Designing a minibinder against a BIG2 domain-containing protein

Our target is a BIG2 domain-containing protein, with this sequence: MLDSILRRKERIIKTLPAVQNPEARRILAGDMNVSGVFDKAVPEGTPVASATVTITPATAAVGETAAATVAILPSGATNKAGSWVSANPNRASINPTTGEITAKAAGNVRIVWVASDGSGVQADAGFTVTAAE

We start from this minibinder: SQKEKLDLLQYIQIVRIMIEEYPDDDLEVYKNSDAIKEFTKKYKDSDEVKKILKKIISNPKISEISRKAAKVILKLLNQ

Predicted starting complex, target first:
Amino acid sequence: MLDSILRRKERIIKTLPAVQNPEARRILAGDMNVSGVFDKAVPEGTPVASATVTITPATAAVGETAAATVAILPSGATNKAGSWVSANPNRASINPTTGEITAKAAGNVRIVWVASDGSGVQADAGFTVTAAE
Amino acid sequence: SQKEKLDLLQYIQIVRIMIEEYPDDDLEVYKNSDAIKEFTKKYKDSDEVKKILKKIISNPKISEISRKAAKVILKLLNQ
């Protein structure tokens, strides 16, 4: 019974966009503080504060490609580097540097950008793979 | 001040994203992620990264999801 309640809560958190999932980000930030592993080595400068992901096209058939791009705020952030990740690489893969997406199997998948500057900022967008024609 | 710690922070965050989609025991899906492949290749021989992961795994004050992510990472590095 308790396990199913916990899995329901995890499922609810997963269905929210990453920008609109503040509890997942807060939990990560708290873990980083408690661990003592991640000293503040963030460079003097302007950290990434937010990001927005766009995928073009947002829907593609198996075998087709798409491109993920990120808009970062503030525009003066010192280190805008990040990594692209697919939440389901069997459904759609993504080049972690370039954001090039390859559609592999029909269904919906989250495409996520994760900042490299230690800010903990991430952003995502949905991508839909349709069956091959 | 080591880049290893920042990279590990990012990698834990990445694996947490994928854990939401997959059961604990399905390591094959993580191996198909190019982001995870790059981190694994870079750090497979790093005793320091493995020590940090073990500290995270054994710390009950760290959330279950982050400890689970650290377990996945350690399994991937030890292949």

All the structures and binding effects here are computed predictions, and none has been measured.

Round one is S66G. The binder's Ser66, in helix 5, rests against the target's Asp31 and hydrogen-bonds to it. By prediction, this variant may well bind as tightly as the starting design, which remains the running best. Glycine hardly reaches Asp31, so that hydrogen bond seems dispensable.

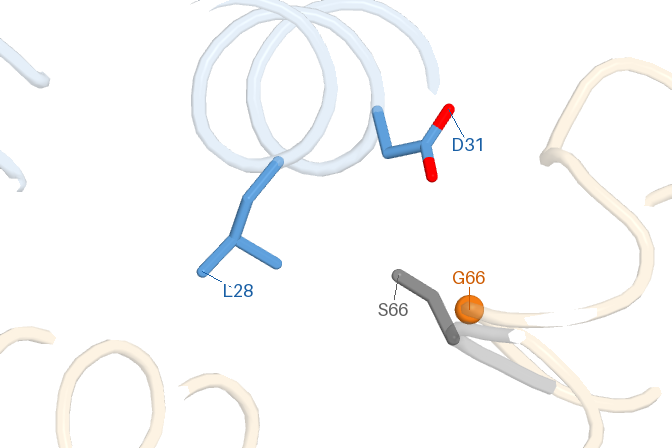
S66G beside target Leu28 and Asp31, with the old side chain in gray, the new one in orange and target residues in blue. Each close-up shows one of several predicted models, with close polar atoms joined by dashes; the description keeps to bonds found in a majority of the models.

Round two is Q10S, in helix 1. The binder's Gln10 lies against target Val114 and Ser116, hydrogen-bonding to Ser116 and the Val114 backbone. Predicted binding stays about level, and we keep glutamine. Serine only grazes target Ala115 and Ser116, which suggests that a small, neutral residue can give up those bonds at little cost.

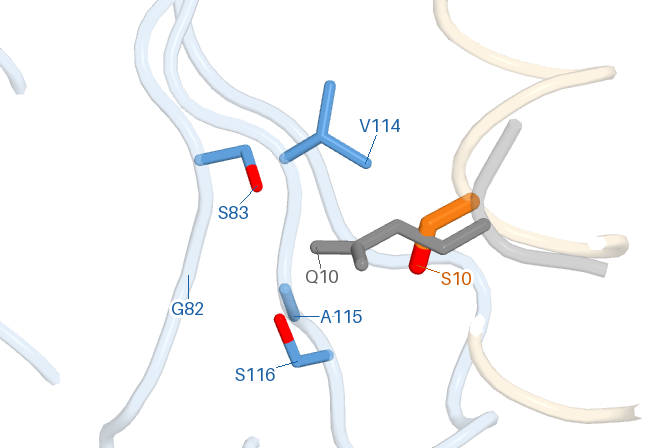
Q10S with target Val114, Ala115 and Ser116.

Round three is Q13H. In helix 1, Gln13 touches target Leu28, Val114 and Gly120, and hydrogen-bonds to Gln122 and the Gly120 backbone. With histidine in place, the binder is expected to bind worse. His13 keeps the bond to Gln122 but loses the backbone bond and the Leu28 contact. Perhaps a rigid ring cannot reach all the partners that flexible glutamine can.

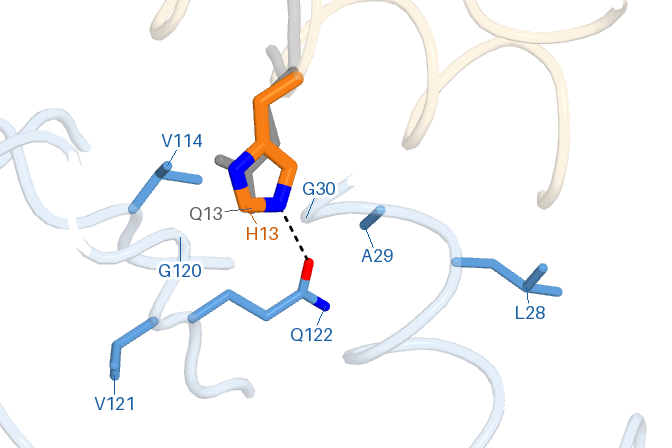
Q13H among target Leu28, Val114, Gly120 and Gln122.

Round four, I65S, changes a helix 5 isoleucine that has no lasting contact with the target. As modelled, the variant may well bind as tightly as the running best, and it is set aside. Serine makes no lasting contact either, so the position probably contributes little to the interface.

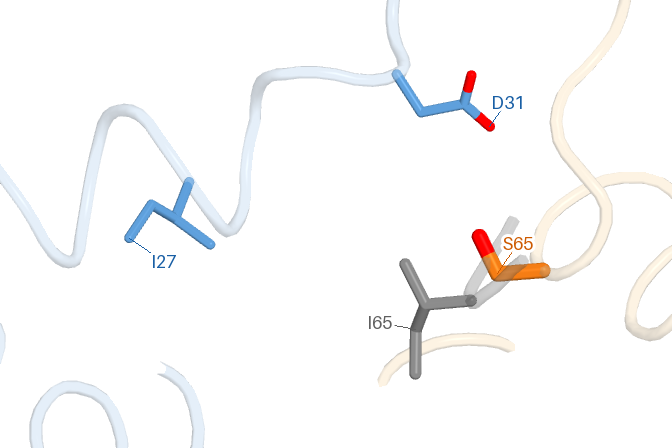
I65S with target Ile27 and Asp31.

Round five combines Y22M, D34Y and I62D. The binder's loop residue Tyr22 hydrogen-bonds to target Asn88, Asp34 in helix 3 touches target Pro96, and Ile62, in another loop, sits on target Asp31 and Ser35. Computed binding holds roughly steady, and none is kept. The methionine meets target Asn88 and Pro89, the tyrosine meets Ser93 and Pro96, and the aspartate touches Val34 and hydrogen-bonds to Ser35. Gains and losses may be cancelling.

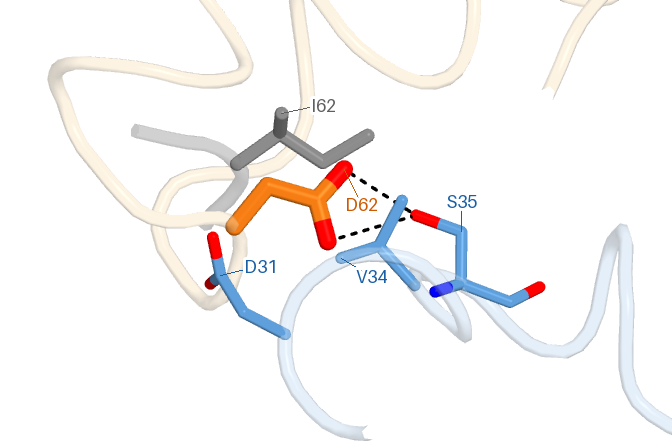
I62D beside target Asp31, Val34 and Ser35.

Round six, Q10D, returns to the glutamine that bonds to target Val114 and Ser116. With aspartate there, the binder is predicted to bind far worse. Asp10 keeps its hold on Ser116 but loses Val114. Serine also gives up Val114, without harm, so the likelier problem is charge: a carboxylate is costly to take out of water and cannot donate a hydrogen bond to a backbone carbonyl.

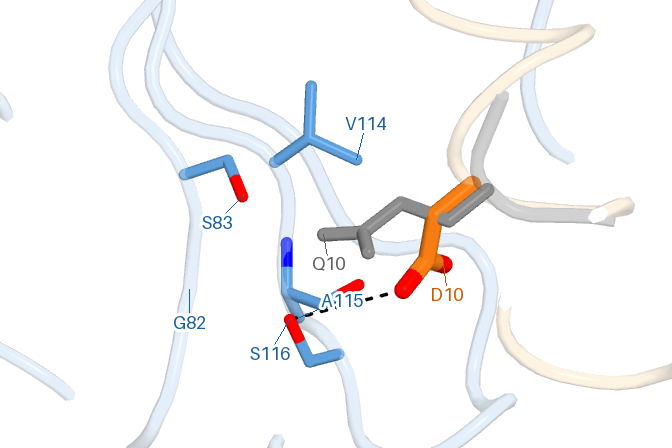
Q10D with target Ser83, Val114 and Ser116.

Round seven brings L8F, Q13T and S63N. In helix 1, Leu8 touches target Phe38 and Gln13 bonds to target Gly120 and Gln122, while the binder's loop residue Ser63 bonds to target Asp31. Taken together, these are predicted to bind about as tightly as the running best, which stands. Phenylalanine still meets Phe38, threonine touches only target Val114, and asparagine holds Asp31 through its own backbone alone. New contacts from binder Gln2 and Leu6 may offset the losses.

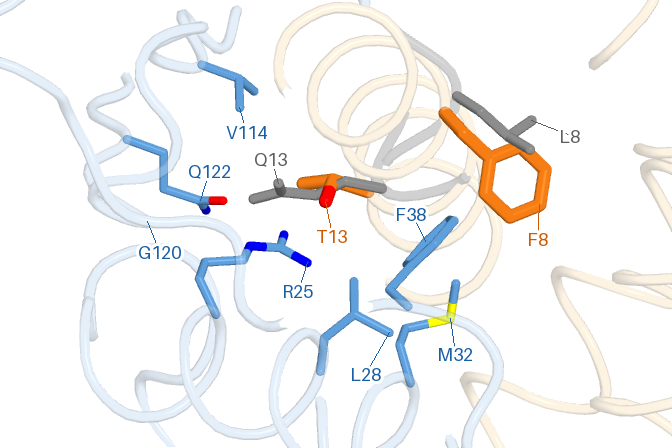
Q13T and L8F with target Phe38, Val114, Gly120 and Gln122.

Round eight is I17V. In helix 1, Ile17 rests on target Ala87 and Val112. Predicted binding rises, and this becomes the running best. Valine keeps both contacts and adds target Val85, while binder Met18 now reaches Ala87. The smaller side chain probably lets the helix settle more snugly on this hydrophobic patch.

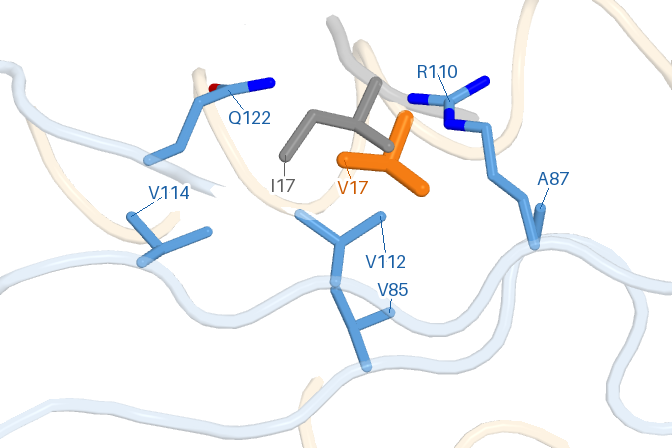
I17V among target Val85, Ala87 and Val112.

Round nine, on the design that now carries Val17, is E64N. The binder's Glu64, in helix 5, has no stable partner on the target. With asparagine in place, we expect much the same binding, so glutamate stays. Asparagine finds no partner either, which likely explains the result.

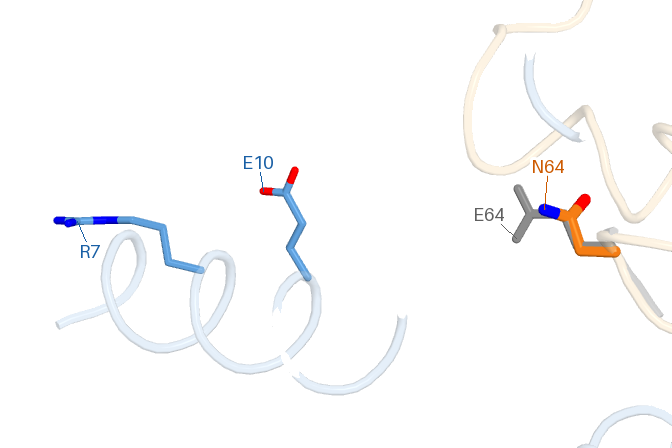
E64N with target Arg7 and Glu10.

Round ten is Q10Y, again replacing the glutamine bonded to target Val114 and Ser116. On its own, this substitution is predicted to leave binding far weaker than in the running best. Tyrosine spreads over target Ser83, Val114, Ala115 and Ser116, and bonds to the Ser83 backbone in place of the old partners. Since serine is tolerated here, the ring may simply be too bulky. Touching more of the target need not mean fitting it better.

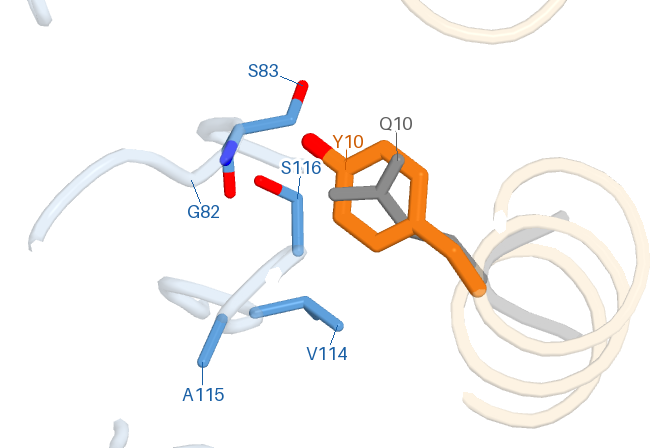
Q10Y with target Ser83, Val114, Ala115 and Ser116.

Round eleven combines Q2W, R16Q and S33L. In helix 1, Gln2 brushes target Lys40 and Arg16 forms a salt bridge with target Asp31, while the binder's loop residue Ser33 skims target Val85 and Pro89. Computed binding drops sharply. The tryptophan only grazes target Ala41 and Val42, the new glutamine trades the salt bridge for contact with Met32, and the leucine settles on Pro89. Binder Asn32 also loses target Pro89 and Asn90. Either the lost charge pair or crowding at Pro89 could be responsible, but we cannot separate the substitutions.

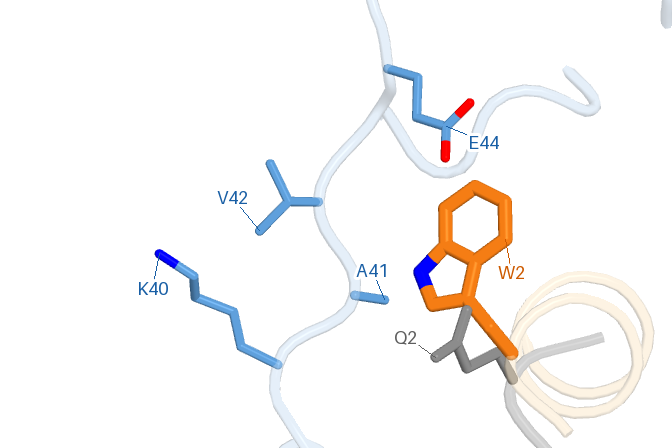
Q2W near target Lys40, Ala41 and Val42.

Round twelve is M18I. In helix 1, Met18 lies against target Ala87 and Pro89. With isoleucine in place, the binder is predicted to bind better, and we carry it forward alongside Val17. Ile18 touches the same residues, and binder Gln10 gains a hydrogen bond to target Ser83. The local contacts don't explain the gain, though a stiffer side chain may lose less freedom on binding.

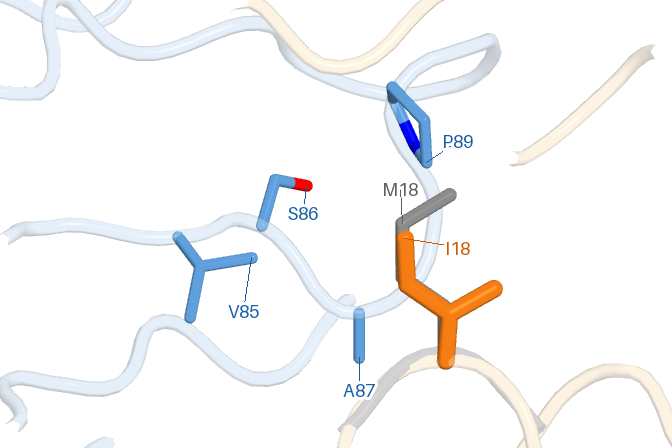
M18I beside target Ala87 and Pro89.

Round thirteen brings K5F, L6K and N32K. In helix 1, Lys5 touches target Val37 and Leu6 touches target Ala41. In helix 2, Asn32 meets target Pro89 and bonds to Asn90. Modelled binding rises, and all three join the running best. Phe5 extends to target Lys40 and Ala41, Lys6 adds target Asp117, Gly118 and a bond to the Val42 backbone, and Lys32 keeps asparagine's partners. A broader grip at the start of helix 1 is a plausible reason, though no single substitution can take the credit.

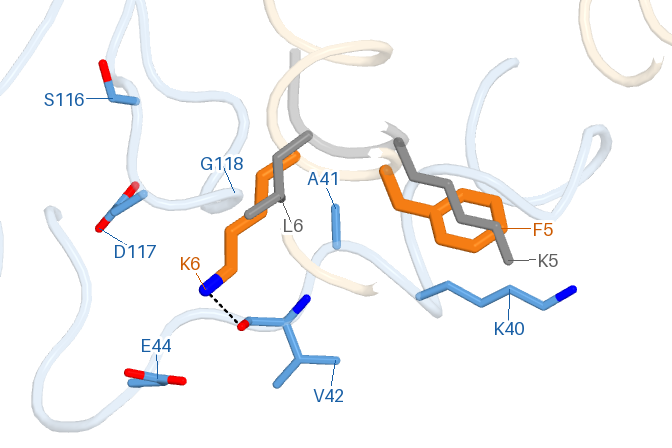
L6K and K5F with target Lys40, Ala41, Val42 and Asp117.

Round fourteen combines L8K, Q13H and Y22K. The binder's Leu8 now only brushes target Val37, Gln13 bonds to target Gly120 and Gln122, and Tyr22 bonds to target Asn88. With these substitutions, expected binding is about the same, and we keep none. Neither lysine holds a contact, histidine scarcely reaches the target, and the binder shifts position. A new salt bridge from binder Glu21 to target Arg110 may help compensate, since Q13H alone is unfavorable in round three.

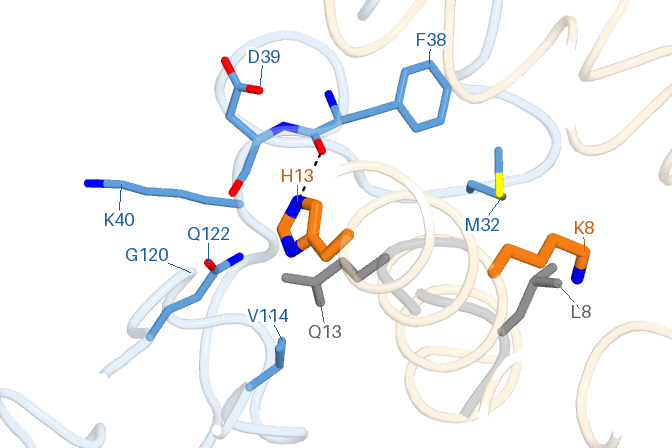
Q13H and L8K with target Phe38, Val114, Gly120 and Gln122.

Round fifteen is S33A, at the loop serine that skims target Val85 and Pro89. By prediction, the variant may well bind as tightly as the running best, which is unchanged. Alanine touches the same pair just as lightly, so the hydroxyl seems to add little.

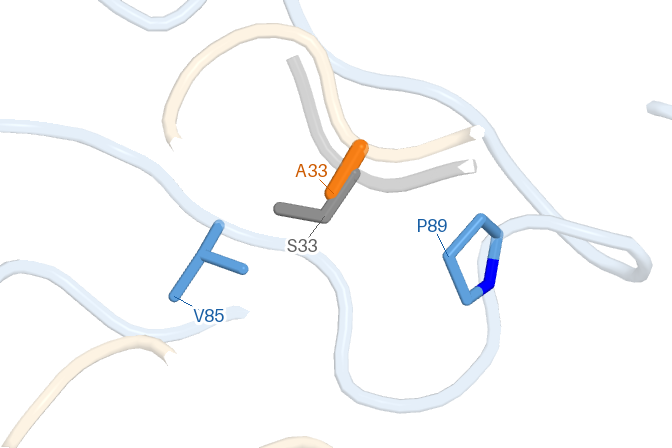
S33A near target Val85 and Pro89.

Round sixteen brings Q13N, E20I and D34N. The binder's Gln13 has its bonds to target Gly120 and Gln122, Glu20 in helix 1 forms a salt bridge with target Arg110, and Asp34 touches target Pro96. Predicted binding drops, and the binder sits differently. Asn13 only grazes target Val114 and Gln122, Ile20 swaps the salt bridge for contact with target Leu28, and Asn34 adds a bond to the backbone of target Ile94. The polar contacts lost along helix 1 may together outweigh these gains.

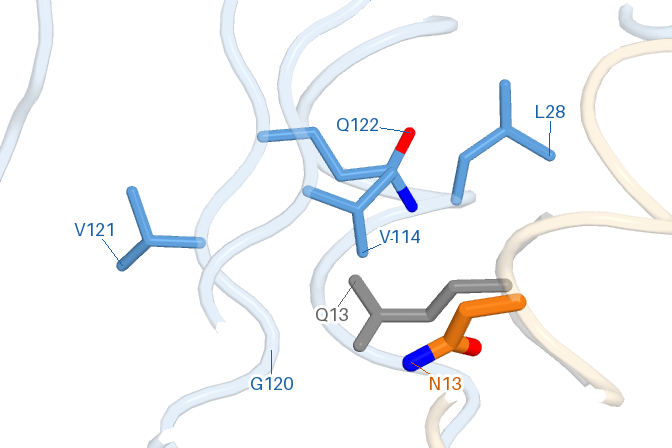
Q13N among target Val114, Gly120 and Gln122.

The best design overall carries K5F, K6 in place of leucine (L6K), I17V, M18I and N32K. It is predicted to bind far better than the start, with a confidently modelled interface. Here is its sequence: SQKEFKDLLQYIQIVRVIIEEYPDDDLEVYKKSDAIKEFTKKYKDSDEVKKILKKIISNPKISEISRKAAKVILKLLNQ

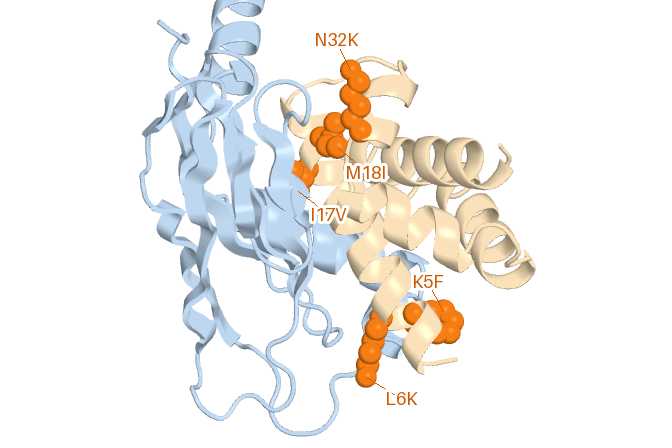
The whole final complex, with the target in pale blue, the binder in pale orange and the side chains that differ from the start as orange spheres.

So what does this target want? The predictions favor an interface carried by the binder's helix 1, with compact, branched hydrophobic residues, Val17 and Ile18, on the target patch formed by Val85, Ala87, Pro89 and Val112. They favor an aromatic residue at binder position 5 and lysines at 6 and 32, as a set. They also favor glutamine at 13, reaching target Gly120 and Gln122, and a neutral polar residue, glutamine or serine, at 10.

They argue most strongly against aspartate or tyrosine at binder position 10, and also against histidine alone at 13. Keeping binder Arg16 and Glu20 looks prudent, although that evidence comes only from combined substitutions. Alanine at binder position 33 and the changes tried at 64, 65 and 66 make little predicted difference.